# Mutating a minibinder against an archaeal HhH-GPD protein

The target is an HhH-GPD domain-containing protein from unclassified Candidatus Micrarchaeota.

Target sequence: MKSAGLRKDFARVCSLLQRRFGSRQVFFGPKVGNPLDLLVATILSQNTSDANSSRAFAELKKRFPRWEQVIEASESQVVSTIKSGGLANLKARRIKQVLSEVERKAGALNLDCLEQMTAQSAREWLTEIKGIGPKTAAVVLAFGLGKHAMPLDTHCRRVLDRLGLVQRRMPDAKAHALVEELVEDKMKGACHSNLILLGRIVCKPVKPRCEECPLKTVCPLGSKRGTAV

Starting binder sequence: SEERREALAFLRAIEEIANDPRARRRFLRALRSARGLIRLESNLNRFLPHLTRSEQRAMKSYLTRIARLGRNEDLATIVQFYFGDVQ

Every structure and binding effect here is a prediction, and none of these binders has been made or assayed.

## Candidate 1: R35K/S42W

Both mutations fall on helix 3 of the binder, where R35 grazes target E212 and S42 hydrogen-bonds to target R20. The candidate is predicted to bind much more weakly than the starting binder, which remains the working design.

K35 finds no stable partner, and W42 rests against R20 without the hydrogen bond. Replacing a small polar group with a bulky ring may be costly here, but either mutation could be responsible.

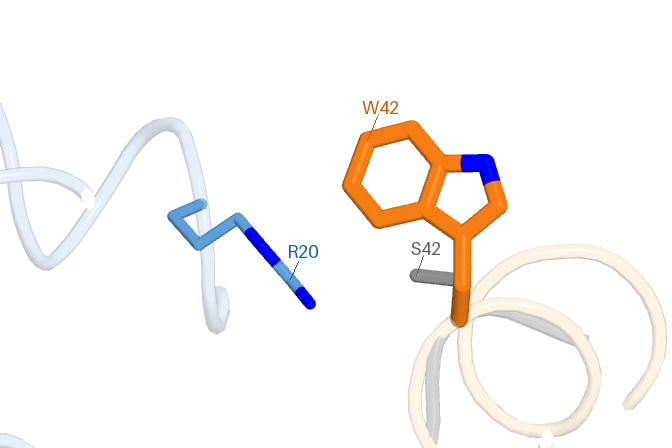
S42W beside target R20, with the old side chain in gray, the new one in orange and target residues in blue. Dashes in these pictures mark polar contacts in a single prediction; the description keeps to bonds found in a majority of the models.

## Candidate 2: S42E/Y82F

Binder S42 hydrogen-bonds to target R20, and Y82, on helix 5, lies against target R24. Predicted binding is far weaker with this pair.

E42 forms a salt bridge with R20, and F82 still meets R24. Elsewhere, binder I38 reaches target V202 and binder T77 gains F28 and a hydrogen bond to R200. However, binder D74 and T77 both leave target I201, and D74 loses its salt bridge to R209. Those losses may outweigh the new ion pair.

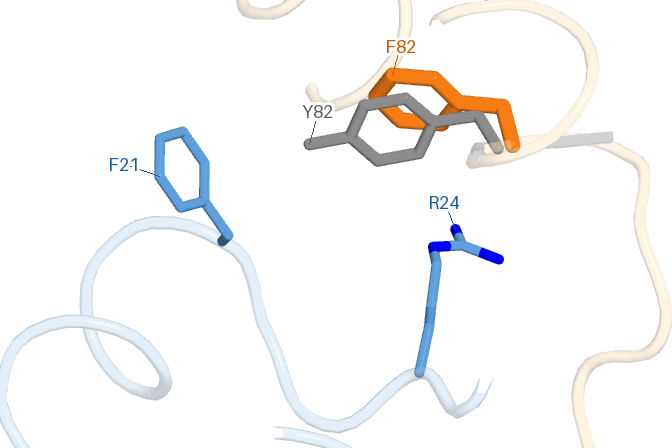
Y82F with target F21 and R24.

## Candidate 3: A34K/F81L

On helix 3, binder A34 sits against target R209 and E212. On helix 5, F81 nestles among target F21, R24, V26, F28, S193 and L197. The candidate is predicted to bind much more weakly.

No reliable bound arrangement emerges, so there are no new contacts to read. Leucine may underfill the F81 pocket, and lysine may be crowded or repelled near R209, but the two effects cannot be separated.

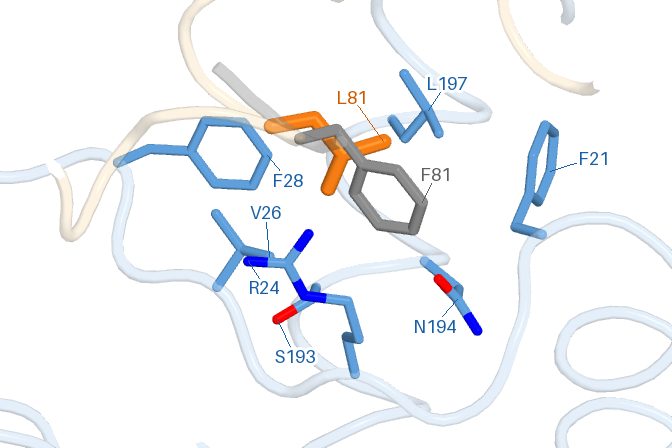
F81L with target F21, R24, V26, F28, S193, N194 and L197.

## Candidate 4: E3K/G84S

Binder E3, on helix 1, has no lasting contact with the target. G84, in the loop after helix 5, hydrogen-bonds through its backbone to target K31. This candidate is predicted to bind more tightly and becomes the working design, so both mutations carry forward.

K3 also stays clear of the target, while S84 touches V26 in place of the K31 bond. Serine might steady the loop by being less flexible than glycine, or the charge reversal might act indirectly. Neither mutation can be credited alone.

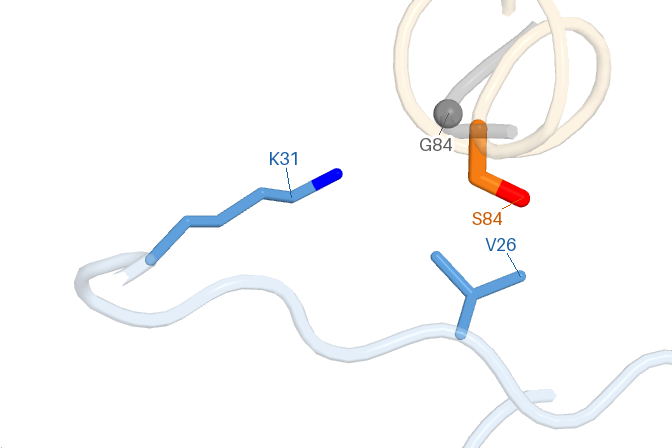
G84S with target V26 and K31.

## Candidate 5: R35K/D74W

Binder R35 only brushes target E212. D74, on helix 5, leans on target I201 and forms salt bridges with K204 and R209. Compared with the new working design, the pair is predicted to bind far more weakly.

The model cannot place this binder with confidence. Tryptophan removes the negative charge facing K204 and R209 and adds considerable bulk, a plausible cause, although R35K may contribute.

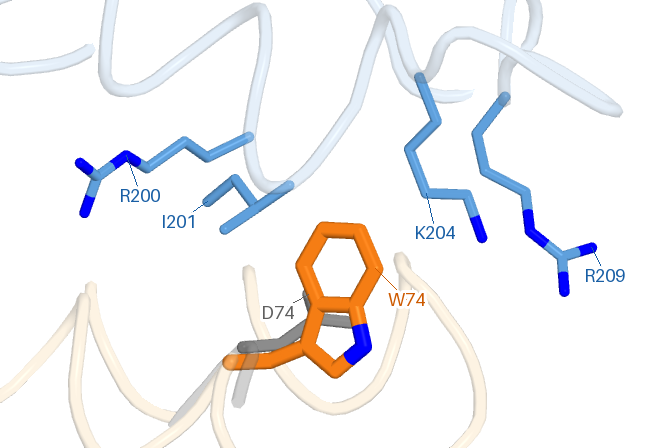
D74W with target R200, I201, K204 and R209.

## Candidate 6: R35H/E41D

Binder R35 lies at the edge of target E212, while E41, also on helix 3, pairs with target R20 and packs against F21. The result is a large drop in predicted binding.

H35 and D41 keep the same partners, and the only contact lost is between binder F81 and target R24. That does little to explain so large an effect. Both new residues favor helices less than the old ones, which could matter.

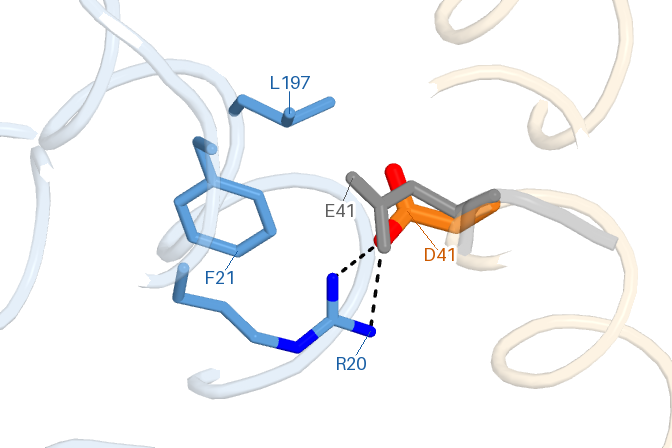
E41D with target R20, F21 and L197.

## Candidate 7: S42E

In the current working design, binder S42 makes only glancing contact with target R20. With glutamate here, the binder is predicted to bind more weakly.

E42 likewise just skims R20, without the salt bridge seen in candidate 2. An acid placed near an arginine does not necessarily pair with it. Together with the tryptophan variant, this suggests that a small side chain suits the position.

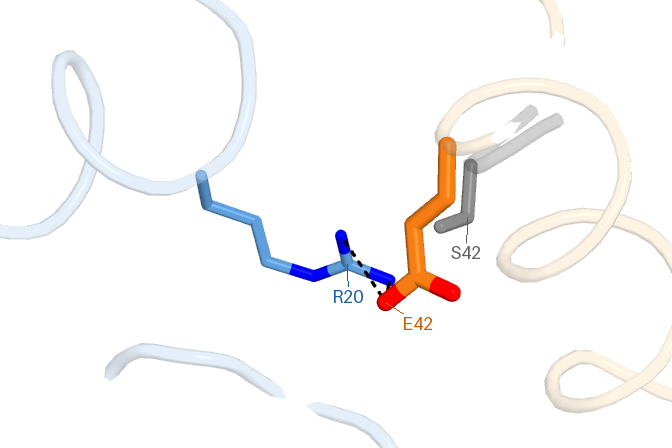
S42E beside target R20.

## Candidate 8: R35M

This mutation alone replaces binder R35, which lightly touches target E212. Much weaker binding is predicted.

M35 keeps the same faint contact, so the contacts do not explain the drop. The result does show that position 35 can matter by itself, a reason for caution in blaming the partner mutations in candidates 1, 5 and 6.

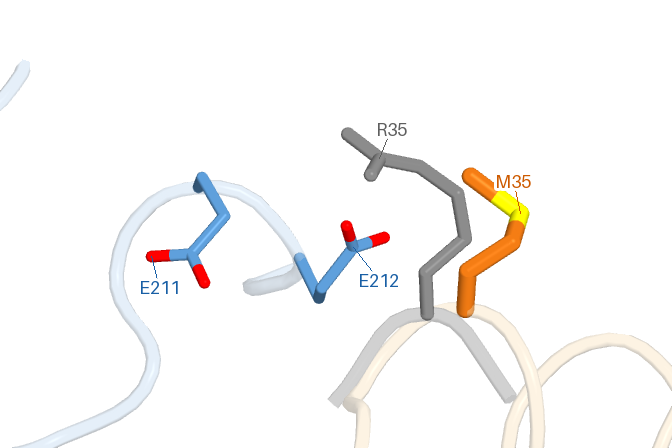
R35M with target E211 and E212.

## Candidate 9: F81W

Binder F81 occupies the pocket lined by target F21, R24, V26, F28, S193 and L197. The tryptophan version is predicted to bind much more weakly.

W81 keeps all those neighbors and adds N194, but binder I78 loses target I201. The larger ring may push helix 5 out of position, so that extra contact in the pocket costs packing nearby.

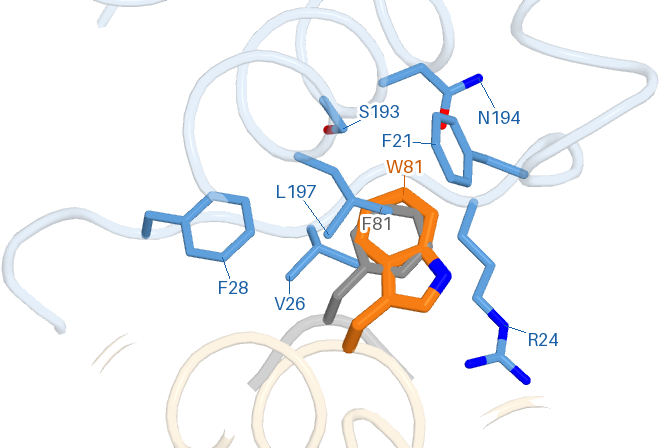
F81W with target F21, R24, V26, F28, S193, N194 and L197.

## Candidate 10: D74T

Binder D74 touches target I201 and pairs with K204 and R209. With threonine in its place, predicted binding weakens sharply.

T74 retains I201 but forms neither salt bridge, and binder A34 slips away from R209. New hydrogen bonds, from binder N45 to target R24 and from binder Q80 to target R200, apparently fail to compensate. A short, neutral side chain seems a poor match for this basic patch.

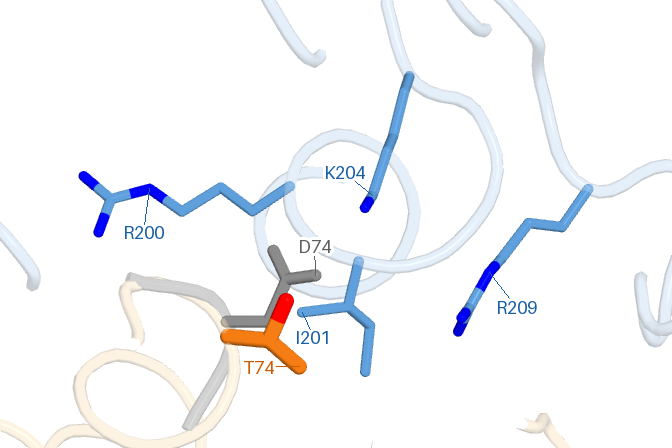
D74T with target R200, I201, K204 and R209.

## Candidate 11: D74Q

Glutamine now replaces binder D74, the partner of target I201, K204 and R209. This candidate is predicted to bind far more weakly than the working design.

Q74 still rests on I201, and the salt bridges are the only contacts lost. A neutral amide, despite being polar, appears unable to stand in for the carboxylate.

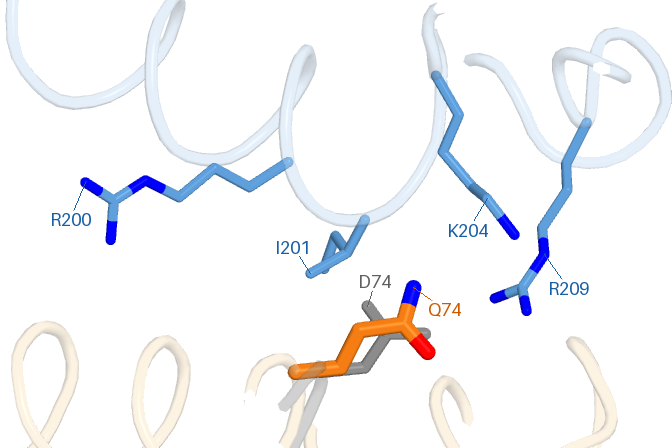
D74Q with target R200, I201, K204 and R209.

## Candidate 12: E41D/D74E

Binder E41, which contacts target R20 and F21, is shortened, while D74, which contacts target I201, K204 and R209, is lengthened. Predicted binding falls steeply.

Both new acids keep their predecessors' partners and salt bridges, so the contacts offer no explanation. Side-chain length may matter as well as charge. E41D also appears in candidate 6, however, so D74E cannot be singled out.

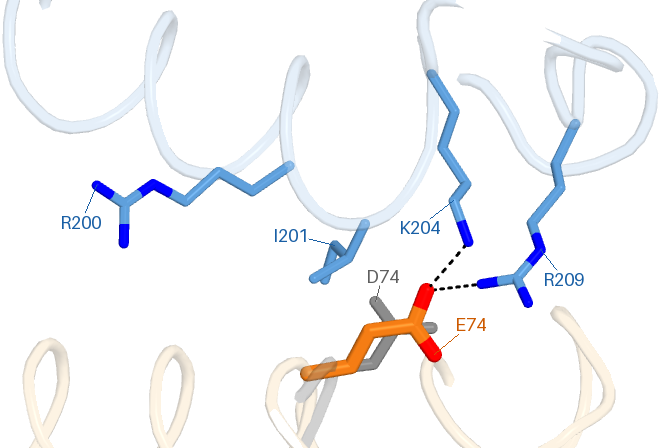
D74E with target R200, I201, K204 and R209.

## Candidate 13: R35E

The charge is reversed at binder R35, which grazes target E212. The candidate is predicted to bind about as tightly as the working design, and the mutation is not kept.

E35 has no persistent target contact. Binder A34 gains target K204, and I38 gains V202 and R209, while binder D74 and T77 lose I201 and D74 loses its bridge to R209. These shifts may cancel out. Since glutamate is tolerated and methionine is not, a need for positive charge cannot explain position 35. Candidate 2 suffers the same losses with a much weaker predicted result, so they are not decisive by themselves.

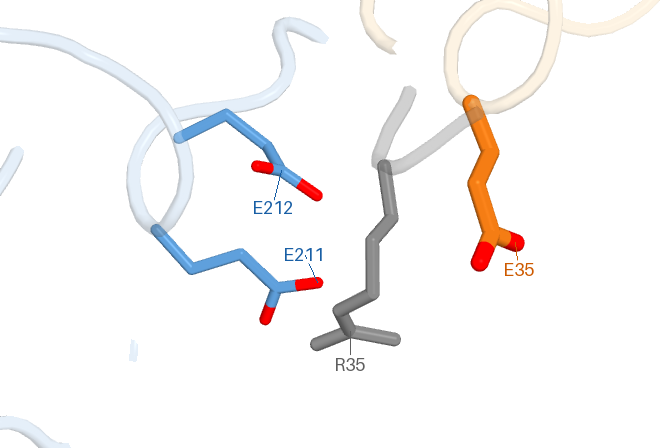
R35E with target E211 and E212.

## Candidate 14: N45H/F81Y

Binder N45, on helix 3, is in marginal contact with target R20, F21 and R24, and F81 fills the pocket beside them. Predicted binding is essentially unchanged, and the working design stays as it is.

H45 and Y81 each hydrogen-bond to the backbone of target F21. Y81 preserves the pocket contacts and also bonds to N194, while binder Q80 bonds to target R200. The new bonds may only repay the cost of taking polar groups out of water. The pocket seems to accept tyrosine, at least alongside H45.

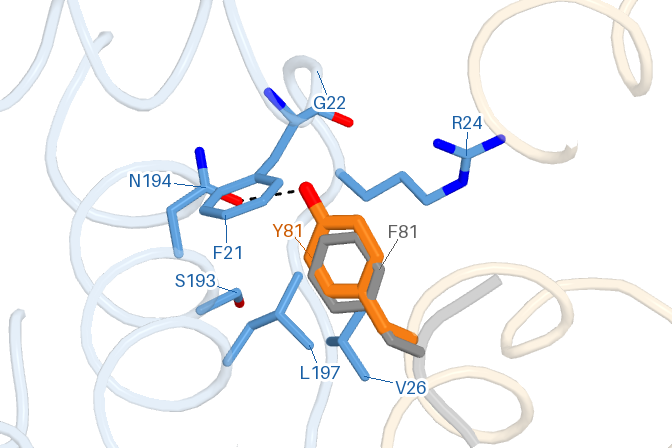
F81Y with target F21, G22, R24, V26, S193, N194 and L197.

## Candidate 15: L37M

Binder L37, on helix 3, packs against target I201. Methionine here is predicted to make the design bind more weakly.

M37 scarcely reaches I201, and binder E41 loses its contact with target F21. Branched leucine probably fills this space better than a slender, flexible methionine.

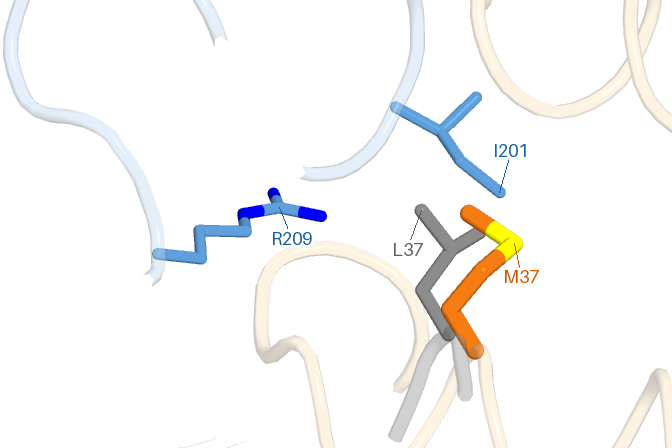
L37M with target I201 and R209.

## Candidate 16: E41A

Binder E41 forms a salt bridge with target R20 and lies against F21. The alanine variant is predicted to bind more tightly, and it becomes the working design.

A41 gives up the salt bridge but keeps F21. Binder I38 now packs against target R20, F21 and V202, although binder S84 loses V26. A small, helix-favoring residue probably lets helix 3 settle closer and avoids a charge beside F21. This fits the aspartate variants, which shorten the side chain but keep the charge.

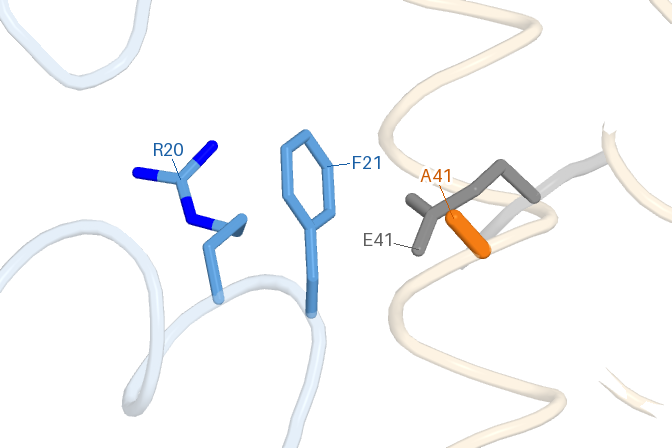
E41A with target R20 and F21.

## The final design

Candidate 16 is the best overall. It carries E3K/E41A/G84S and is predicted to bind far more tightly than the starting binder, with a confidently modelled interface.

Final binder sequence: SEKRREALAFLRAIEEIANDPRARRRFLRALRSARGLIRLASNLNRFLPHLTRSEQRAMKSYLTRIARLGRNEDLATIVQFYFSDVQ

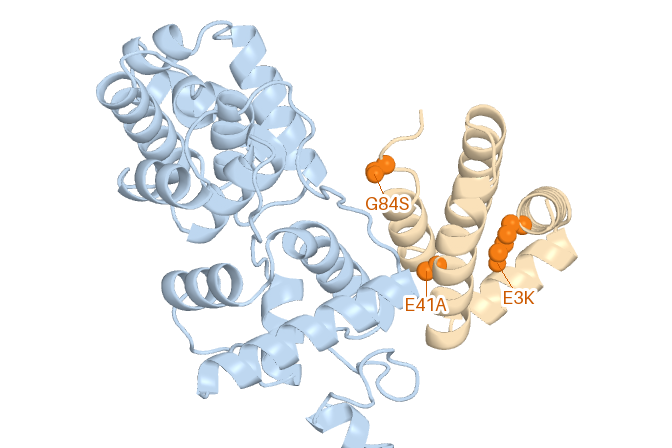
The final complex, with the target in pale blue, the binder in pale orange and the side chains that differ from the start as orange spheres.

## What this target wants from a binder

The predictions favor an interface carried by binder helices 3 and 5. On helix 5, position 81 suits a phenylalanine-sized ring in the pocket around target V26, F28 and L197. Tyrosine is tolerated together with N45H, while tryptophan is disfavored. Position 74 suits aspartate facing target K204 and R209. Neutral replacements weaken predicted binding greatly, and glutamate fares poorly in its one pairing.

The models also favor close nonpolar packing. Binder L37, T77 and I78 gather around target I201, and leucine is preferred to methionine at 37. Binder I38 covers target F21 and V202, with alanine preferred to an acid at 41. Small residues remain the best-supported choice at 34 and 42.

Around the rim of the final model, binder Y82 and D85 engage target R24, the backbone of binder R32 bonds to target R209, and binder R35 meets target E212. Arginine or glutamate is favored at 35, for reasons the contacts leave unclear. K3 and S84 are supported only as a pair. The predictions argue against adding bulk or acids near target R20, and against assuming that another salt bridge or hydrogen bond will tighten binding.